# Side chains at an antibody interface with a UPF0033 protein

The target was a bacterial UPF0033 domain-containing protein, possibly just one domain of it. Its site was mostly helical, mixing charged and hydrophobic side chains, with a few loop residues alongside.

Target sequence: MADKTLDVCGEVCPMPVLRTKRALEEMKAGKTLEVIVDYPPSKENVRRLALSEGNEVLEVKEEGNLIKILIRKR

Starting antibody Fv: VH: QITLKESGPTLVKPTQTLTLTCTVSGFSLTSYDVNWIRQPPGKALEWLGVIKLDDEKYYNAAFMSRLTITKDNSKNQVVLTMNNMDPVDTATYYCARETRLEFGWQLAYWGQGTLVTVSS VL: DIQMTQSPSSLSASVGDRVTITCKASQDIGKALAWYQQKPGKAPKLLIYDASKRHTGVPDRFSGSGYGTDFTFTISSLQPEDIATYFCQQTLLVPATFGQGTKLEIK

Computed backbone of the complex, before any changes:
Amino acid sequence: MADKTLDVCGEVCPMPVLRTKRALEEMKAGKTLEVIVDYPPSKENVRRLALSEGNEVLEVKEEGNLIKILIRKR
Amino acid sequence: QITLKESGPTLVKPTQTLTLTCTVSGFSLTSYDVNWIRQPPGKALEWLGVIKLDDEKYYNAAFMSRLTITKDNSKNQVVLTMNNMDPVDTATYYCARETRLEFGWQLAYWGQGTLVTVSS
Amino acid sequence: DIQMTQSPSSLSASVGDRVTITCKASQDIGKALAWYQQKPGKAPKLLIYDASKRHTGVPDRFSGSGYGTDFTFTISSLQPEDIATYFCQQTLLVPATFGQGTKLEIK
Repeated sequence: MADKTLDVCGEVCPMPVLRTKRALEEMKAGKTLEVIVDYPPSKENVRRLALSEGNEVLEVKEEGNLIKILIRKR
Repeated sequence: QITLKESGPTLVKPTQTLTLTCTVSGFSLTSYDVNWIRQPPGKALEWLGVIKLDDEKYYNAAFMSRLTITKDNSKNQVVLTMNNMDPVDTATYYCARETRLEFGWQLAYWGQGTLVTVSS
Repeated sequence: DIQMTQSPSSLSASVGDRVTITCKASQDIGKALAWYQQKPGKAPKLLIYDASKRHTGVPDRFSGSGYGTDFTFTISSLQPEDIATYFCQQTLLVPATFGQGTKLEIK
């Protein structure tokens, strides 16, 4: 159960990364964000953005065409 | 010591398929990602793609329709296949390993490169 | 894709000179920037990662700085063995993208 969910399916570069960055900037440390993408490069880039800013990627789940990335804000 | 070495044909005719093998030593392909990068003579480096430790693959969109990267962990080999070669694909092709324990693109270990010429 | 624009494209300097090369990213990449040295006929060699950190074994005369979109690479006192092409790479997103390079020659 994430504290916030961000659905960026159907969005193209750079929007998934940009929206993930903005969401994390608004969150308090220790809170969790679930990012939902439907395009494999967006999965990699969301993960890379999160890690580059010191956050933790707790889980990546694939359910059919959807990819759910669970991030804990540092 | 960590090494990577590219091998394969140095001359390819237009429309043919290029197959290059990167043979690695000193690390496990189950622990590190390997990238393919090329450099046309006198020009900038172009990233082609990556095969990750867990077999996920990401390709440069410009080459995606004709590019395949595979690996055999037990043979320490990463294989690049590029279909429908054209003279503009003439370049030195490199494989490279990312830095230890980090995601990212800082490429600390490179093969020596192999020049592939595409001409009639 | 993130475009990397590097300047100058070539540079000639004397031994002992301070050399400065710049790299600009088309969007904010934080500190996710690497610098490489490439000598003719050789593979690139990593010098700087995370914009400012020297890779193992890299001499102190090489340094980097910057954050966001504007980055600088400096050789504090040019040595004869520093003849090479230098280029940056953004290390944030796929696809990896590189500057076009700066060819450095000694007068």

The prefixes H: and L: mark the binder's heavy and light chains, each numbered sequentially; unprefixed residues belong to the target. Every structure and binding outcome here was computed rather than measured. Each variant was compared with the working design, the best one up to that point.

## 1. H:F103D

In CDR-H3, H:F103 lay against R48, L51 and S52. The prediction for H:F103D was essentially unchanged binding, so the starting design stayed.

The aspartate only grazed R48, but the binder shifted, and H:D33 formed a salt bridge with that arginine. New contacts may have offset the loss of the ring.

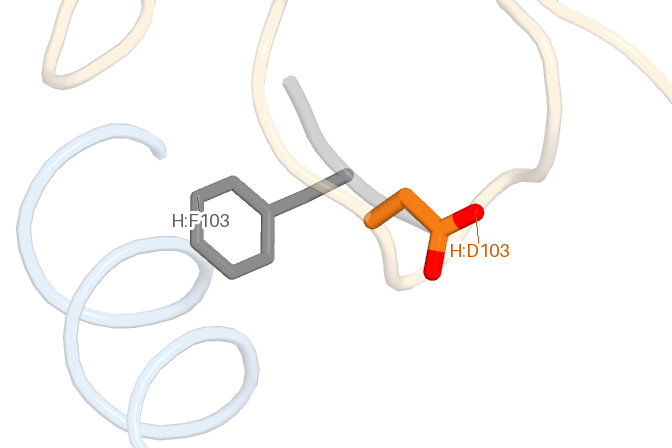
H:F103D, with the old binder laid onto the new pose and no target residue near enough to draw; close-ups show old side chains gray, new ones orange and target residues blue. Only one of the repeated predictions is pictured each time, with dashes for its possible hydrogen bonds; some don't hold up in repeat predictions, and the text doesn't count them.

## 2. L:D28F + L:L92V

L:D28 in CDR-L1 brushed K21, while L:L92 in CDR-L3 just reached R48, L49 and S52. After these replacements, the binder was predicted to hold the target more loosely, and both were dropped.

No reliable pose emerged, leaving no contacts to explain the loss.

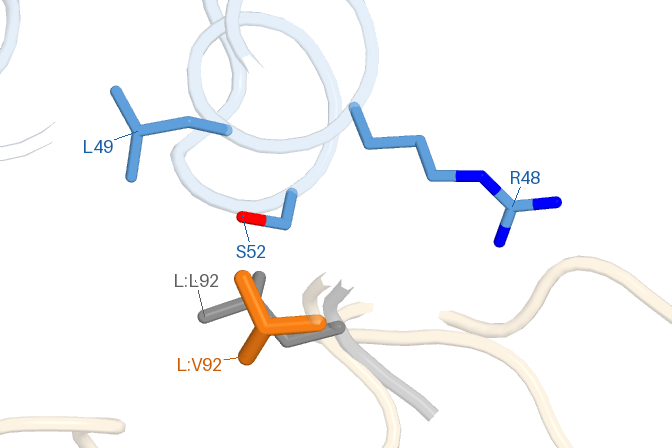
L:L92V with target residues R48, L49 and S52.

## 3. H:E56R + L:V94I

H:E56 in CDR-H2 formed a salt bridge with K43, near the acidic E44 and E62. L:V94 in CDR-L3 touched E44 and made a backbone hydrogen bond to N45. Following this pair, the binder was expected to bind far less tightly, and neither replacement was kept.

The pose was uncertain. Reversing the charge beside K43 plausibly turned attraction into repulsion, although the isoleucine may also have contributed.

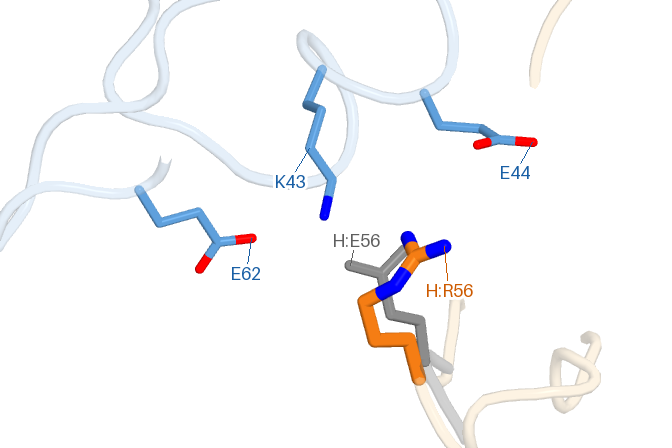
H:E56R laid onto the earlier pose, with target residues K43, E44 and E62.

## 4. L:A32F + L:P95Q

Neither L:A32 in CDR-L1 nor L:P95 in CDR-L3 touched the target consistently. For this variant, the modelled interface bound better, and it became the working design.

In a shifted pose, L:F32 rested against L49, S52 and E53, and L:Q95 hydrogen-bonded to N45. The ring probably covered surface beyond alanine's reach, while the amide offered a polar partner that proline lacked. Either could have supplied the gain.

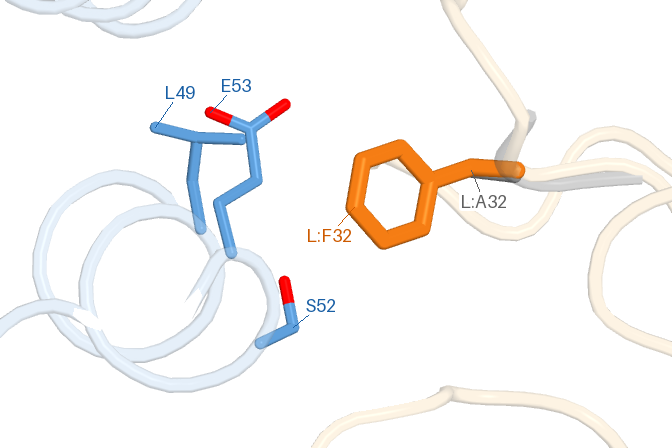
L:A32F with target residues L49, S52 and E53, the old binder laid onto the new pose.

## 5. H:K52L

H:K52 in CDR-H2 lay against E44 and formed a salt bridge with it, close to the positive R47 and R48. The prediction for H:K52L was stronger binding, and it was carried forward.

Leucine preserved the packing against E44 without the charge. Relieving repulsion from the arginines apparently outweighed losing the salt bridge. The lesson was to judge a charge by its whole neighbourhood.

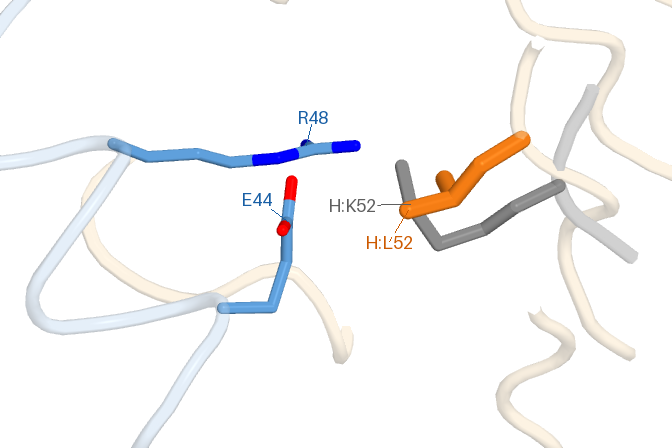
H:K52L with target residues E44 and R48.

## 6. H:L53Y + L:G30S

H:L53 in CDR-H2 had no lasting target contact, and L:G30 in CDR-L1 skimmed K21. After these replacements, the computed hold on the target was tighter, and both entered the working design.

L:S30 settled against K21, while H:Y53 only brushed R47. Nearby, H:Y58 gained packing against P40 and a hydrogen bond to its backbone. The benefit could have come from the added serine side chain or from this heavy-chain adjustment.

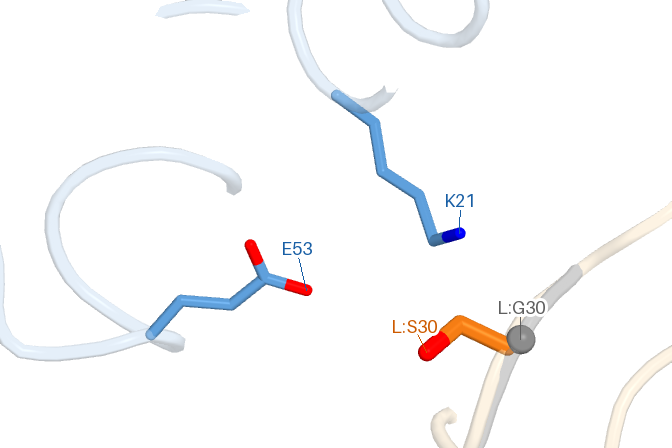
L:G30S with target residues K21 and E53.

## 7. H:W105Y + L:V94Q

H:W105 in CDR-H3 rested on R48 and L51. L:V94 touched E44 and R48, with its backbone bonded to N45. Following these replacements, much weaker binding was expected, and the working design stood.

H:Y105 kept R48 and hydrogen-bonded to N45, but lost L51. L:Q94 retained only the backbone bond, and the H:D33 salt bridge to R48 disappeared as H:E98 formed one. Reduced packing around E44 and R48 was a likely cost, though neither replacement was isolated.

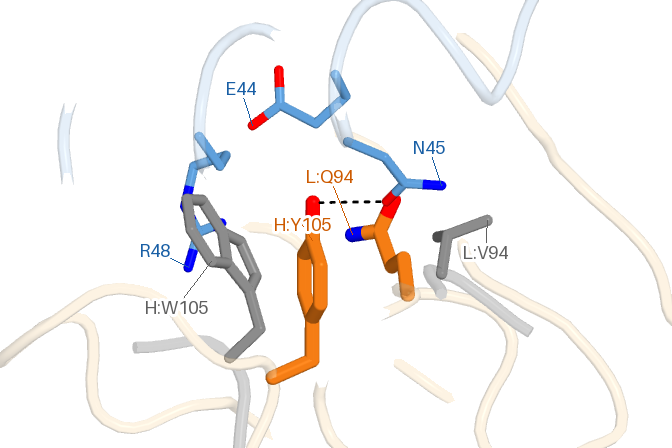
H:W105Y + L:V94Q with target residues E44, N45 and R48, the old binder laid onto the new pose.

## 8. H:F103T + H:W105F

Both original rings touched L51, and H:W105 also lay against R48. For this variant, the modelled interface bound about equally well, so the working design was retained.

H:T103 grazed R48 and S52, while H:F105 fitted against E44, N45 and R48. H:R100 and H:L101 gained backbone hydrogen bonds to R48, and H:E102 reached L51. The loop seemed to compensate for smaller side chains by redistributing its contacts.

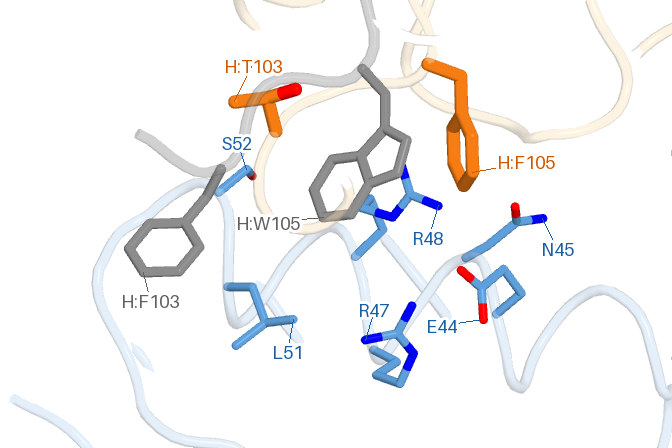
H:F103T + H:W105F with target residues including E44, N45, R48 and L51.

## 9. H:E56F + H:W105R

H:E56 paired with K43, and H:W105 covered R48 and L51. The prediction was a large reduction in binding, and the pair was set aside.

H:F56 scarcely reached K43 and E62. H:R105 hydrogen-bonded to the E44 backbone and still touched R48, but brought positive charge beside it. The lost salt bridge and the new repulsion were both plausible causes.

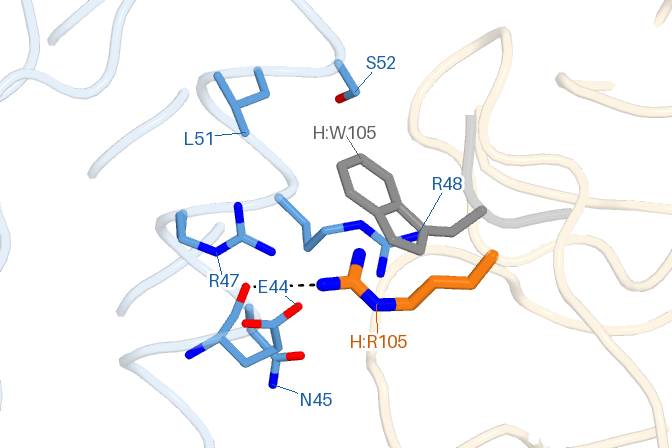
H:W105R with target residues including E44, R47, R48 and L51.

## 10. H:Y53H + L:L92F

H:Y53 lightly touched R47, and L:L92 sat against V17. After these replacements, the binder was predicted to hold on far more loosely, and neither was adopted.

L:F92 reached both V17 and L18, but H:H53 had no stable contact, and H:Y58 lost its packing and hydrogen bond at P40. That loss, or crowding by the phenylalanine, may have mattered; the contacts did not clearly explain so large a drop.

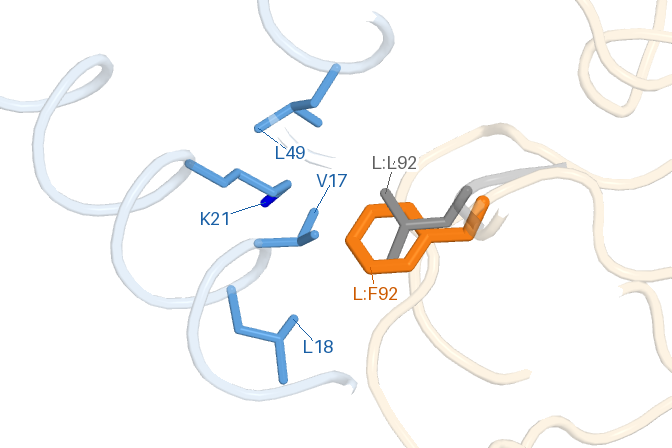
L:L92F with target residues V17, L18, K21 and L49.

## 11. H:L52D

H:L52 rested against E44. Following H:L52D, the binder was expected to bind much less tightly, so leucine stayed.

Aspartate put a negative charge beside E44 and gave up the packing, while H:Y58 lost its bond to the P40 backbone. Repulsion and the cost of shielding a carboxylate from water probably contributed. With both E44 and arginines nearby, this position appeared to suit a neutral side chain better than either charge.

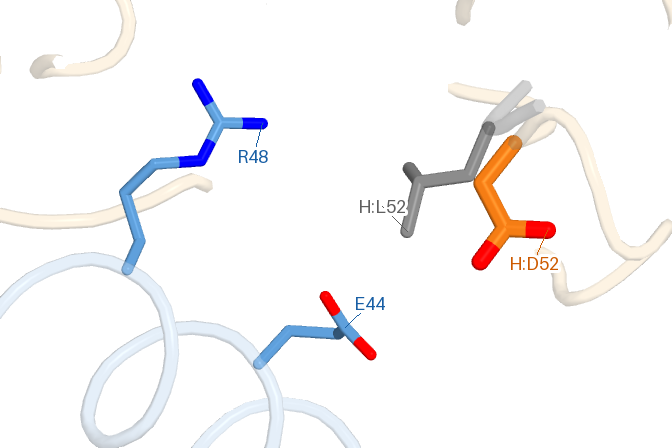
H:L52D with target residues E44 and R48.

## 12. H:A108D + L:S30I

H:A108 in CDR-H3 made no persistent target contact, while L:S30 touched K21. For this variant, the computed interface bound better, and both replacements were carried forward.

L:I30 spanned L18 and K21, plausibly suiting the leucine and the lysine's hydrocarbon stem. H:D108 still lacked a steady contact, but H:E98 gained a salt bridge with R48, so an indirect contribution from the aspartate remained possible.

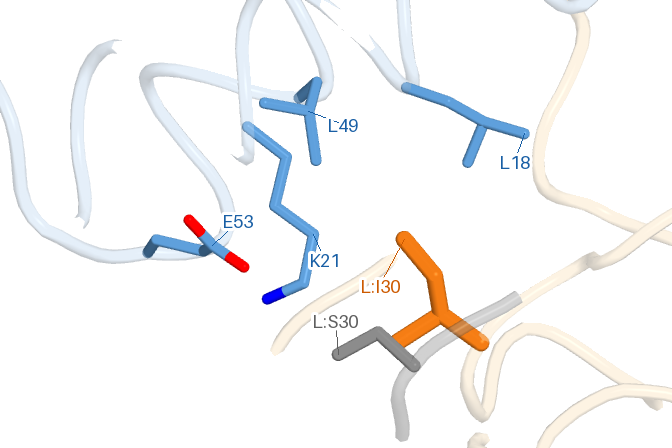
L:S30I with target residues L18, K21, L49 and E53.

## 13. H:Y53R + L:V94I

H:Y53 skimmed R47, while L:V94 lay against E44 and R48 and bonded to N45 through its backbone. The prediction was reduced binding, and the working design was unchanged.

Isoleucine kept valine's contacts, and H:R53 made no lasting ones, so the contacts explained little. Extra bulk at L:94 or positive charge in the vicinity of R47 might have been responsible.

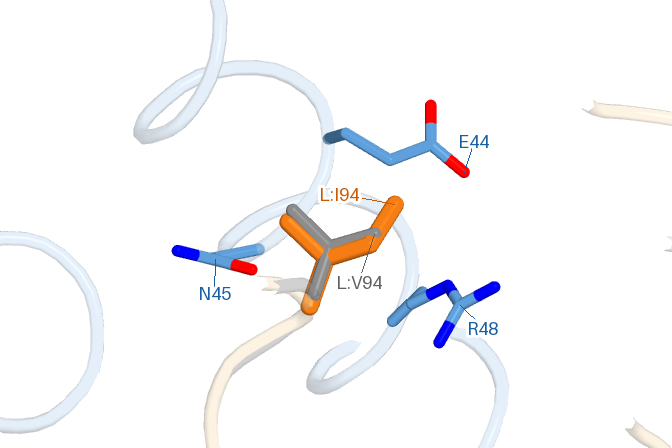
L:V94I with target residues E44, N45 and R48.

## 14. L:Q27L + L:Q95E

L:Q27 in CDR-L1 touched P14, and L:Q95 hydrogen-bonded to N45. After these replacements, the modelled grip was looser, and both glutamines stayed.

L:L27 still met P14, whereas L:E95 lay against P41 without the N45 bond. Glutamate's inability to donate a side-chain hydrogen bond offered a likely reason, though the pair left it unproven.

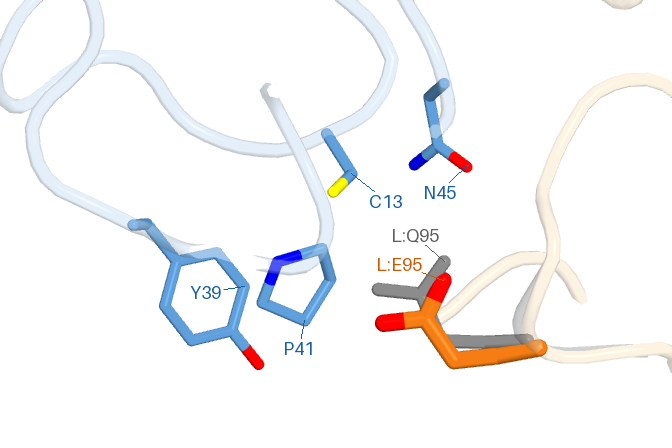
L:Q95E with target residues C13, Y39, P41 and N45.

## 15. H:E98A

H:E98 in CDR-H3 formed a salt bridge with R48. Following H:E98A, far weaker binding was expected, and glutamate was retained.

Alanine made no stable contact. H:Y58 also lost a hydrogen bond to K43, H:W105 left L51, and L:V94 left E44. This single replacement suggested that the acid both balanced R48 and steadied the surrounding interface.

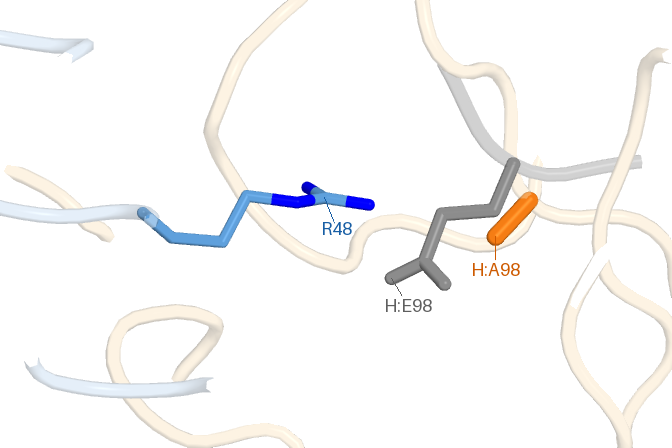
H:E98A with target residue R48.

## What the predictions favored

Variant 12 was the best overall, with a confidently modelled interface and far better predicted binding than the start. It carried H:K52L + H:L53Y + H:A108D + L:G30I + L:A32F + L:P95Q.

Final sequences: VH: QITLKESGPTLVKPTQTLTLTCTVSGFSLTSYDVNWIRQPPGKALEWLGVILYDDEKYYNAAFMSRLTITKDNSKNQVVLTMNNMDPVDTATYYCARETRLEFGWQLDYWGQGTLVTVSS VL: DIQMTQSPSSLSASVGDRVTITCKASQDIIKFLAWYQQKPGKAPKLLIYDASKRHTGVPDRFSGSGYGTDFTFTISSLQPEDIATYFCQQTLLVQATFGQGTKLEIK

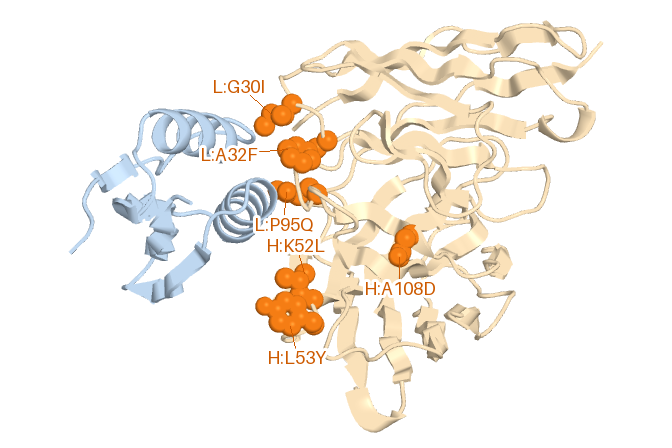
The final complex, with the target pale blue, the binder pale orange and side chains differing from the start as orange spheres.

The clearest predicted preferences came from single replacements: a neutral, hydrophobic leucine at H:52 against E44, and an acid at H:98 facing R48. H:D33 also paired with R48, while H:Y58 covered P40, P41 and E44, though neither was varied.

Paired replacements gave more tentative guidance. The predictions favored an acid at H:56 for K43, tryptophan or possibly phenylalanine at H:105 against R48, compact valine at L:94, and an amide at L:95 for N45. Hydrophobic side chains at L:30 and L:32 extended the interface over L18, K21 and S52, whereas the ring at H:103 appeared dispensable.

The predictions argued against either charge at H:52 and against removing the H:98 acid. Less certainly, they discouraged positive side chains beside K43 or R48, and anything larger than valine at L:94.